The surface this binder covers on its target, a GyrI-like domain-containing protein from Actinomycetes, is assembled from helices, strands and loops. It mixes aromatic rings, methionines and prolines with several charged side chains. The binder is a 64-residue miniprotein that meets it with two helices.

Target sequence: MTSIRIIEGTEQPTAGIRERVRMDDLASFFSRAFHDTLEALQEQGVSASGAPFGKYYGTPTETVDVEAGYPIVTHFVPTRNVISGMLPAGRRLEATHVGPYKTIGSTYADAARLMSEANLAPAGLMWESYLSDPTTDPDPQHLLTRICWPVTKTATTSKHEDRR

Starting binder: NKIEKEIILFMLLMGYIGGFNDGYLELQRKKKRGELTEEEVEEELKEMKKEAREEIKEILKEYQ

Predicted complex (target, then binder):
Amino acid sequence: MTSIRIIEGTEQPTAGIRERVRMDDLASFFSRAFHDTLEALQEQGVSASGAPFGKYYGTPTETVDVEAGYPIVTHFVPTRNVISGMLPAGRRLEATHVGPYKTIGSTYADAARLMSEANLAPAGLMWESYLSDPTTDPDPQHLLTRICWPVTKTATTSKHEDRR
Amino acid sequence: NKIEKEIILFMLLMGYIGGFNDGYLELQRKKKRGELTEEEVEEELKEMKKEAREEIKEILKEYQ
Repeated sequence: MTSIRIIEGTEQPTAGIRERVRMDDLASFFSRAFHDTLEALQEQGVSASGAPFGKYYGTPTETVDVEAGYPIVTHFVPTRNVISGMLPAGRRLEATHVGPYKTIGSTYADAARLMSEANLAPAGLMWESYLSDPTTDPDPQHLLTRICWPVTKTATTSKHEDRR
Repeated sequence: NKIEKEIILFMLLMGYIGGFNDGYLELQRKKKRGELTEEEVEEELKEMKKEAREEIKEILKEYQ
């Protein structure tokens, strides 16, 4: 099934928490960030408009600059550590990963191959949308993760023309 | 080439993070089912974090 494509995405407002987090603390960070963001939304009568996201800024080291939260459609006033943000508009690679998170590297590999073939490069941030809820369906084979990876053209006319 | 190395590094780190997250979820499910106590989960999580730090360092060395 073709699950990888280049699209022109629209802007998506969000509410979430952004921290620099050690990679071995990411699971507990996501759990806290999703819970605290939903609490803040509920206090203001704002509904999440879709699946939660994890948004990564820059290149990881032993820590990552990560934002986790929910998309929204109405105005949200930042409160405590929950901030307003957005998933940016523009050209992006979009891929769907089916299965356990531990196999997600193969989907990233396919995404990277498509970028290379299309003379595109990552634009400096990306996000994942967690389309299934492991608390309601615990079978890891049923997990659905959408990878959204903004792209820009490489420096590029000569590389594109060198495909042959 | 440099762009490909950065993508490969990102891919390896995301895959590793994914494996850690699967393990974390499994520990939480075992606790909910009564198969592990809170203390046993904390102990197992400490070991998982120790291994994660070592593996992440090895992956980052390959980026160079």

All structures and outcomes here are computed, and none is measured. Each round edits the binder's parent sequence, meaning the best design so far.

Should we expect D22G to leave binding intact, or change it?

Result: The model predicts a change, much for the worse. In the first helix, binder D22 lies against target P100, Y101 and K102 and hydrogen-bonds to the backbone of the last two. Glycine has no side chain to make those bonds, which probably explains why no reliable pose emerges.

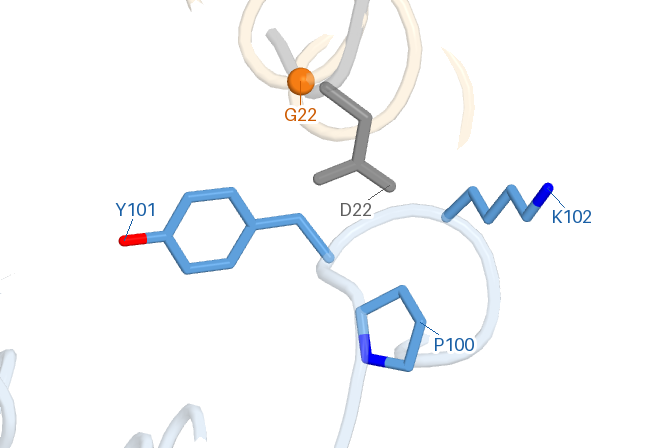
D22G, laid onto the parent's pose, beside target P100, Y101 and K102, with the old side chain gray, the new one orange and target residues blue. These views use one predicted model apiece and draw its polar contacts as dashes; the discussion ignores those that don't recur across predictions.

How is binding affected by I17V with K57F?

Result: Negatively, in the prediction. Valine keeps the first helix's contacts with target M23 and L26, while in the second helix phenylalanine loses the lysine's contact with target E62. That loss is a plausible cause, though the smaller valine may contribute.

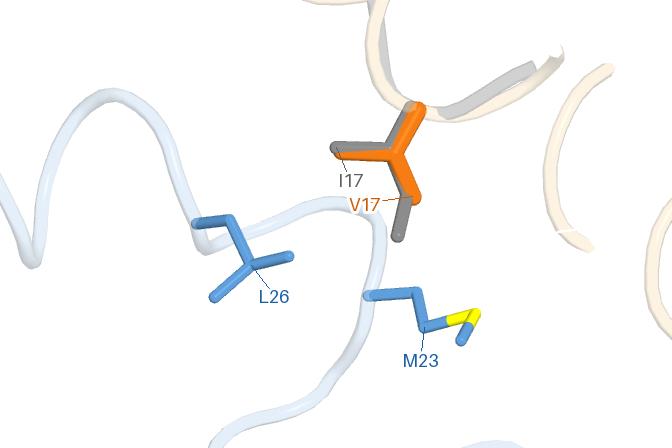
I17V beside target M23 and L26.

Would swapping the parent sequence for the E4N, M14D variant improve binding?

Result: No, a large setback is predicted, with no dependable pose. Binder E4 only grazes target S116, whereas M14, in the first helix, rests against target Y56 and Y108. A charge among those rings is the likelier problem, but the edits are not separated.

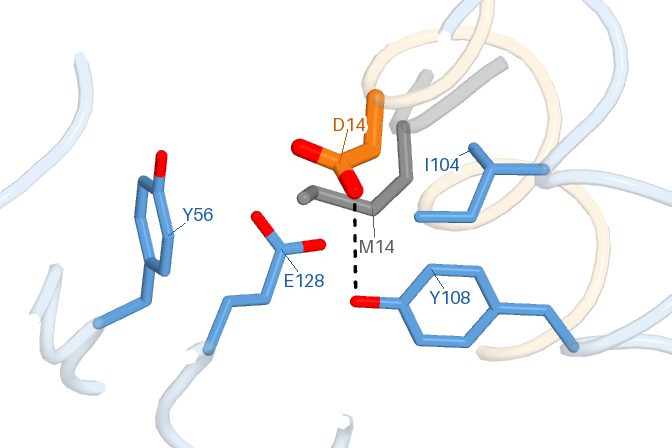
M14D with target Y56, I104, Y108 and E128.

Is it correct to say that M14Y outperforms the parent sequence?

Result: No, it is predicted to underperform, and its placement is uncertain. A rigid tyrosine may fit between target Y56 and Y108 less easily than flexible methionine.

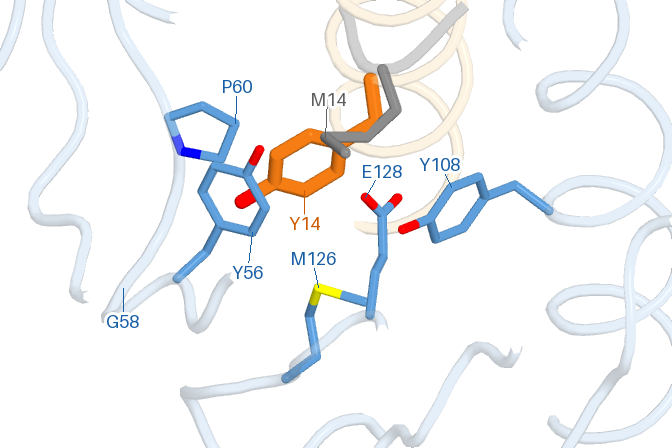
M14Y with target Y56, Y108, M126 and E128.

What is the net effect of M14T?

Result: A large loss in computed binding, with no settled pose. Threonine is short, branched and polar, and probably cannot reach the target tyrosines as methionine does.

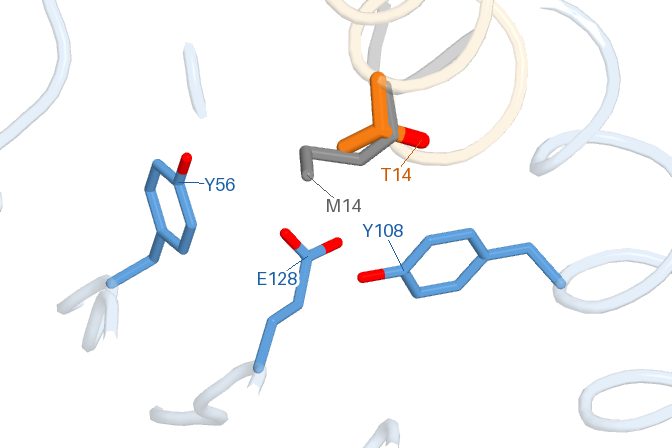
M14T with target Y56, Y108 and E128.

Does K57D favor or disfavor binding?

Result: It disfavors predicted binding. The binder's lysine lies against target E62, but aspartate keeps no stable contact, perhaps because it is shorter and shares the glutamate's negative charge.

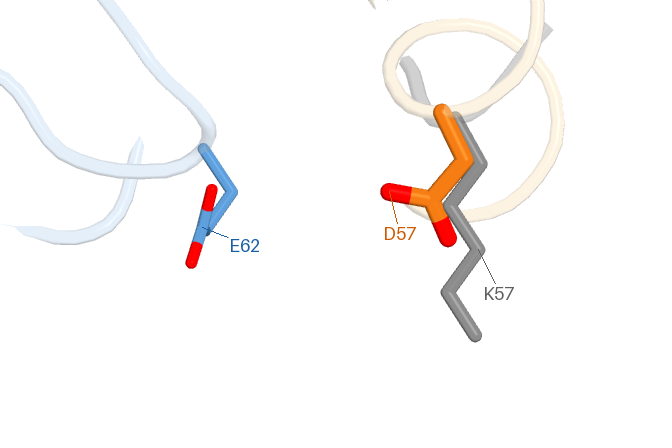
K57D near target E62.

Should we expect F10I with R53D to preserve binding, or alter it?

Result: The pair alters modelled binding for the worse. Binder F10, in the first helix, nestles among target P60, Y108, M126 and W149; isoleucine keeps only W149 and adds P122. In the second helix, R53D trades a salt bridge with target D24 for one with target R22, and now faces a like charge at D24. New contacts elsewhere, including a hydrogen bond from binder E6 to target T59, apparently do not compensate.

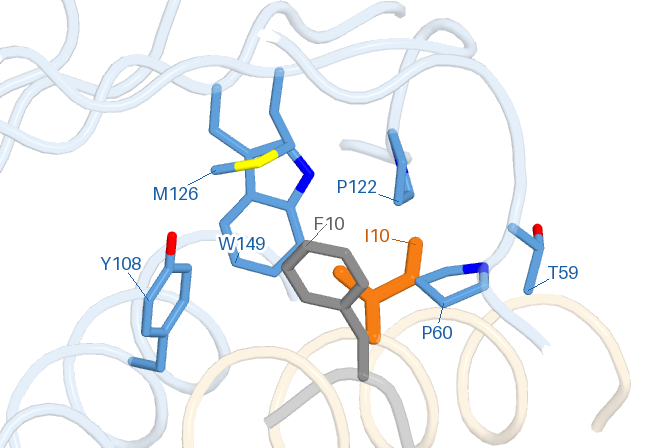
F10I among target P60, Y108, P122, M126 and W149.

How does binding respond to L13D with L60M?

Result: Very negatively, according to the model, which finds no trustworthy pose. Binder L13, in the first helix, contacts target M23 and P60, while L60, in the second, lies along target T61 and E62. Putting a charge against nonpolar partners seems more disruptive than exchanging leucine for methionine, though neither edit is tested alone.

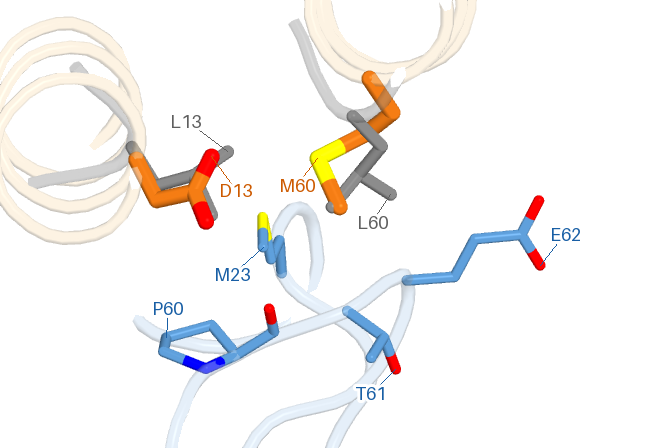
L13D and L60M with target M23, P60, T61 and E62.

Would the F10Y, K49N variant be an improvement?

Result: No, it is a major predicted setback, without a clear pose. Tyrosine brings a hydroxyl into the largely nonpolar site around binder F10. Asparagine removes the charge that lets K49, in the second helix, form a salt bridge with target D25. Either could be responsible.

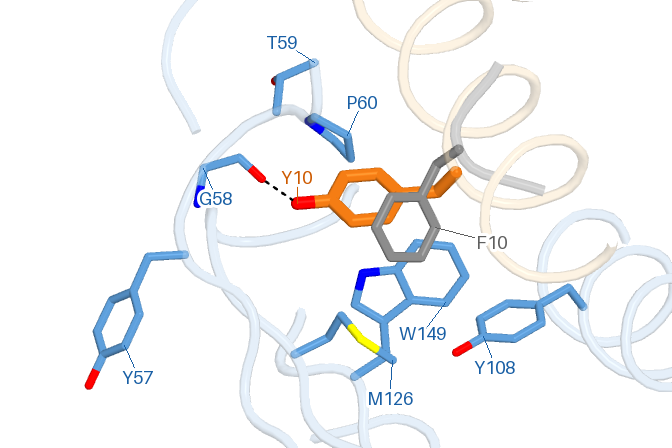
F10Y among target P60, Y108, M126 and W149.

Does F10L with G18E outperform the parent sequence?

Result: No, its computed binding is weaker and its position is unresolved. Leucine gives up the flat ring that meets target Y108 and W149. Glutamate adds bulk and charge where binder G18 just brushes target Y101 and K102, so crowding is also possible.

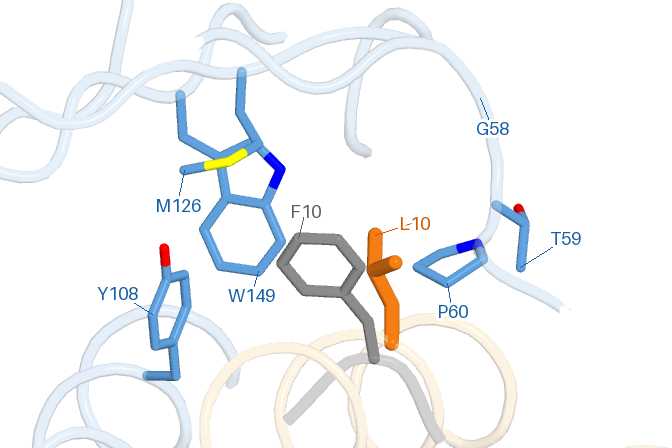
F10L among target P60, Y108, M126 and W149.

What is the net effect of K57R?

Result: Essentially none is predicted, so the parent sequence stays. Arginine forms a salt bridge with target E62, while binder I3 loses contact with target A121. Alongside the aspartate and phenylalanine variants, this suggests that either long, positive side chain suits position 57.

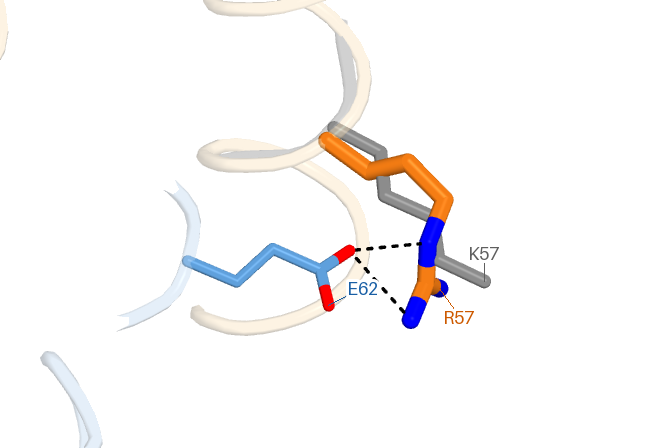
K57R near target E62.

Do M14V and K49M together favor or disfavor binding?

Result: They strongly disfavor it in the model, leaving no credible pose. Valine shortens the side chain facing target Y56 and Y108, and methionine cannot form the salt bridge to target D25. The outcome resembles that of the similarly shaped M14T, but both edits may matter.

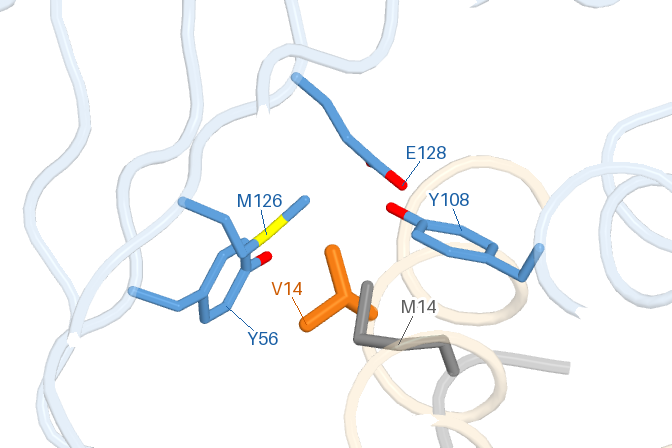
M14V with target Y56, Y108, M126 and E128.

Should we expect I3F with D22N to leave binding as it is?

Result: No, predicted binding changes sharply for the worse, and the pose is in doubt. Phenylalanine enlarges the residue touching target A121, near the start of the first helix. Asparagine keeps aspartate's size but loses its charge, which may weaken the hydrogen bonds to the backbone of target Y101 and K102. That reading fits D22G, though I3F could share the blame.

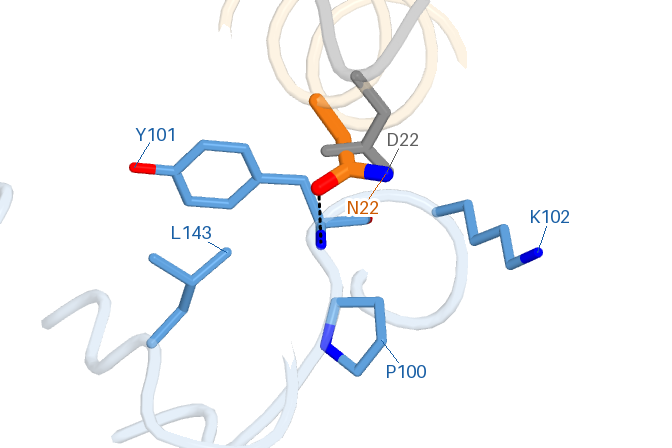
D22N beside target P100, Y101 and K102.

How is binding affected by F10Q with L60F?

Result: Negatively, the model suggests. Glutamine still touches target P60 and W149 but loses Y108 and M126. The new phenylalanine keeps target T61 and E62 and adds P60. As with F10I, contacts gained elsewhere do not appear to make up for the missing ring.

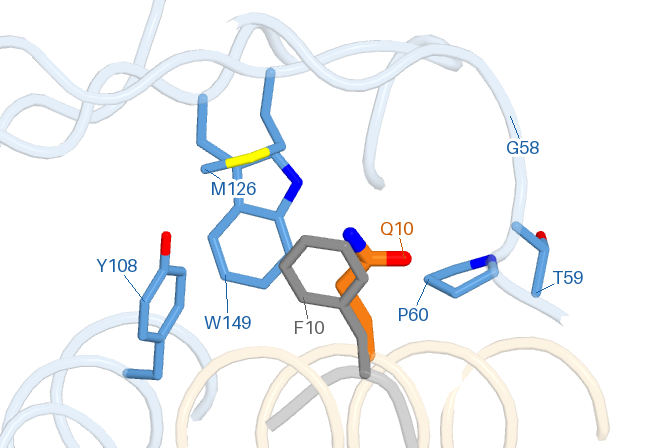
F10Q among target P60, Y108, M126 and W149.

Would swapping in N21M improve binding?

Result: Yes, an improvement is predicted, and this variant becomes the parent sequence. Binder N21, in the first helix, hardly reaches target A27 and Y101, whereas methionine settles against both. A longer, nonpolar side chain probably fills that space better, even though binder F20 loses contact with target D24.

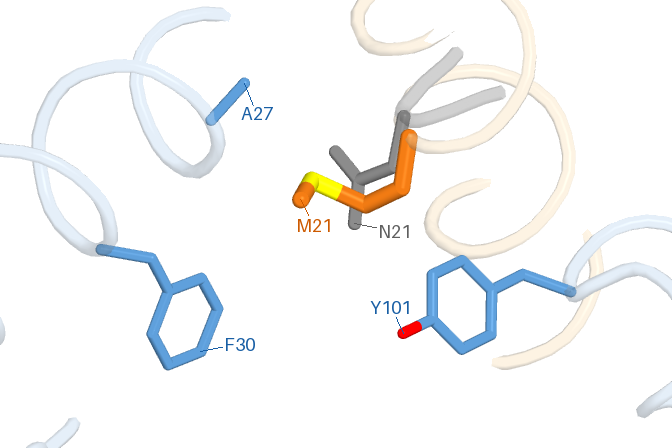
N21M with target A27, F30 and Y101.

Is it correct to say that L13R with R53F outperforms the parent sequence?

Result: No, it falls far short in the prediction and has no convincing pose. Arginine puts a charge against target M23 and P60, as L13D did with the opposite sign. Phenylalanine at 53 removes the repulsion from target R22 but also the salt bridge to target D24. Their separate effects are unknown.

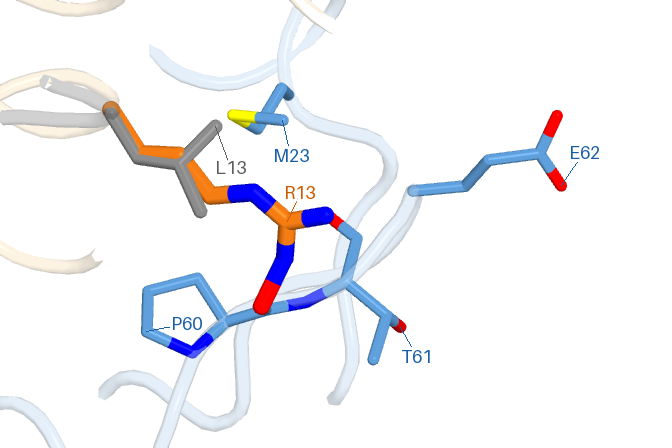
L13R with target M23, P60, T61 and E62.

What is the net effect of M21F with K49E?

Result: A large loss in modelled binding, with no firm placement. A rigid ring may crowd the space that binder M21 occupies beside target A27 and Y101. Glutamate at 49 replaces a salt bridge with a negative charge where the binder faces target D24 and D25, which could be costly in itself.

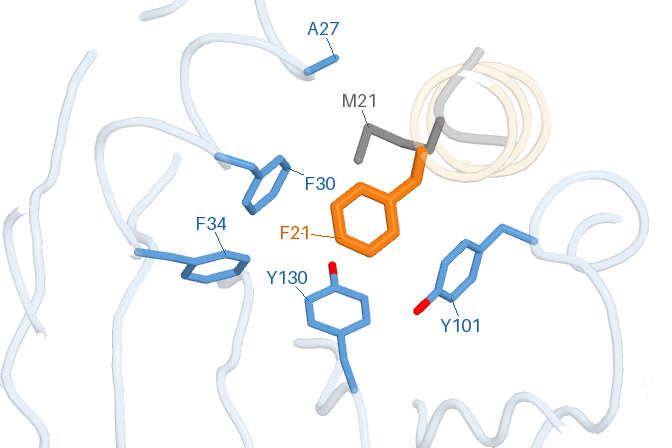
M21F with target A27, F30 and Y101.

Do M11V and L25Y together favor or disfavor binding?

Result: They strongly favor predicted binding, and both edits, each in the first helix, are carried forward. Valine keeps methionine's contacts with target Y108 and A109. Tyrosine keeps leucine's contacts with target Y101 and P134 and extends to T135.

Elsewhere, binder L9 gains target T59, binder R29 gains target P140, and binder F20 shifts from target A27 back to D24. Binder M21 loses target Y101, and binder D22 loses target P100. The helix may be seating itself better overall, so neither edit can take sole credit.

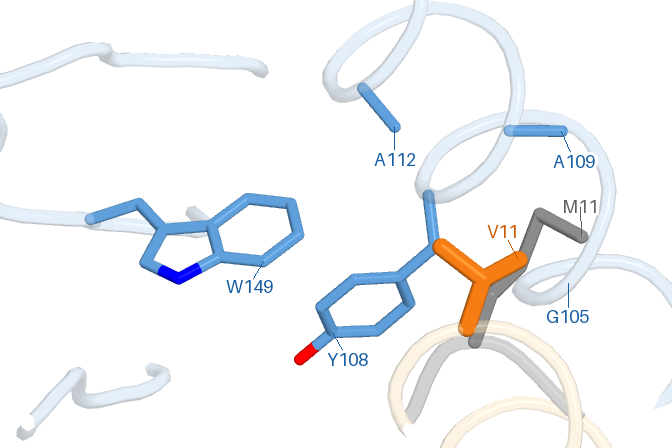
M11V with target G105, Y108, A109 and A112.

The best design overall carries M11V, N21M and L25Y. It is predicted to bind far better than the start, with a confidently modelled interface.

Final binder: NKIEKEIILFVLLMGYIGGFMDGYYELQRKKKRGELTEEEVEEELKEMKKEAREEIKEILKEYQ

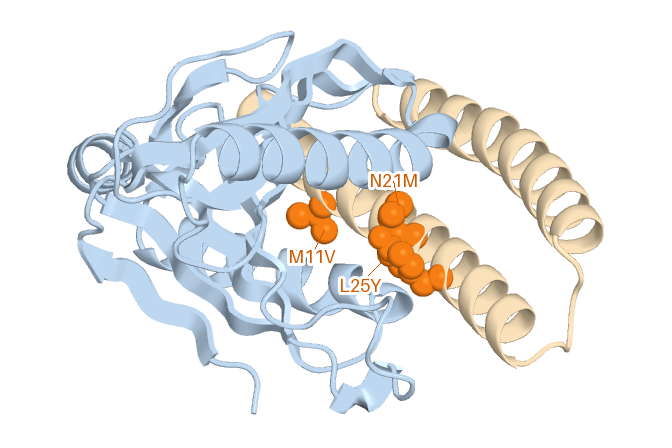
The final complex, with the target pale blue, the binder pale orange and the side chains that differ from the start as orange spheres.

For this target, the predictions favor a first helix with a closely fitted nonpolar face. That means phenylalanine at binder position 10 against target P60, Y108, M126 and W149, flexible methionine at 14 against target Y56 and Y108, and leucine at 13 and isoleucine at 17 against target M23. Methionine at 21 suits the space by target A27, and tyrosine at 25, reaching target P134 and T135, is favored in combination with valine at 11.

They also favor aspartate at 22 to hydrogen-bond with the target backbone around Y101, and positive side chains at 49, 53 and 57, toward target D25, D24 and E62. They argue against shortening or stiffening position 14, replacing the ring at 10, putting a charge at 13 or 14, or removing the charges at 22, 49, 53 and 57. The evidence is most direct at 14, 21, 22 and 57, where edits are tested singly.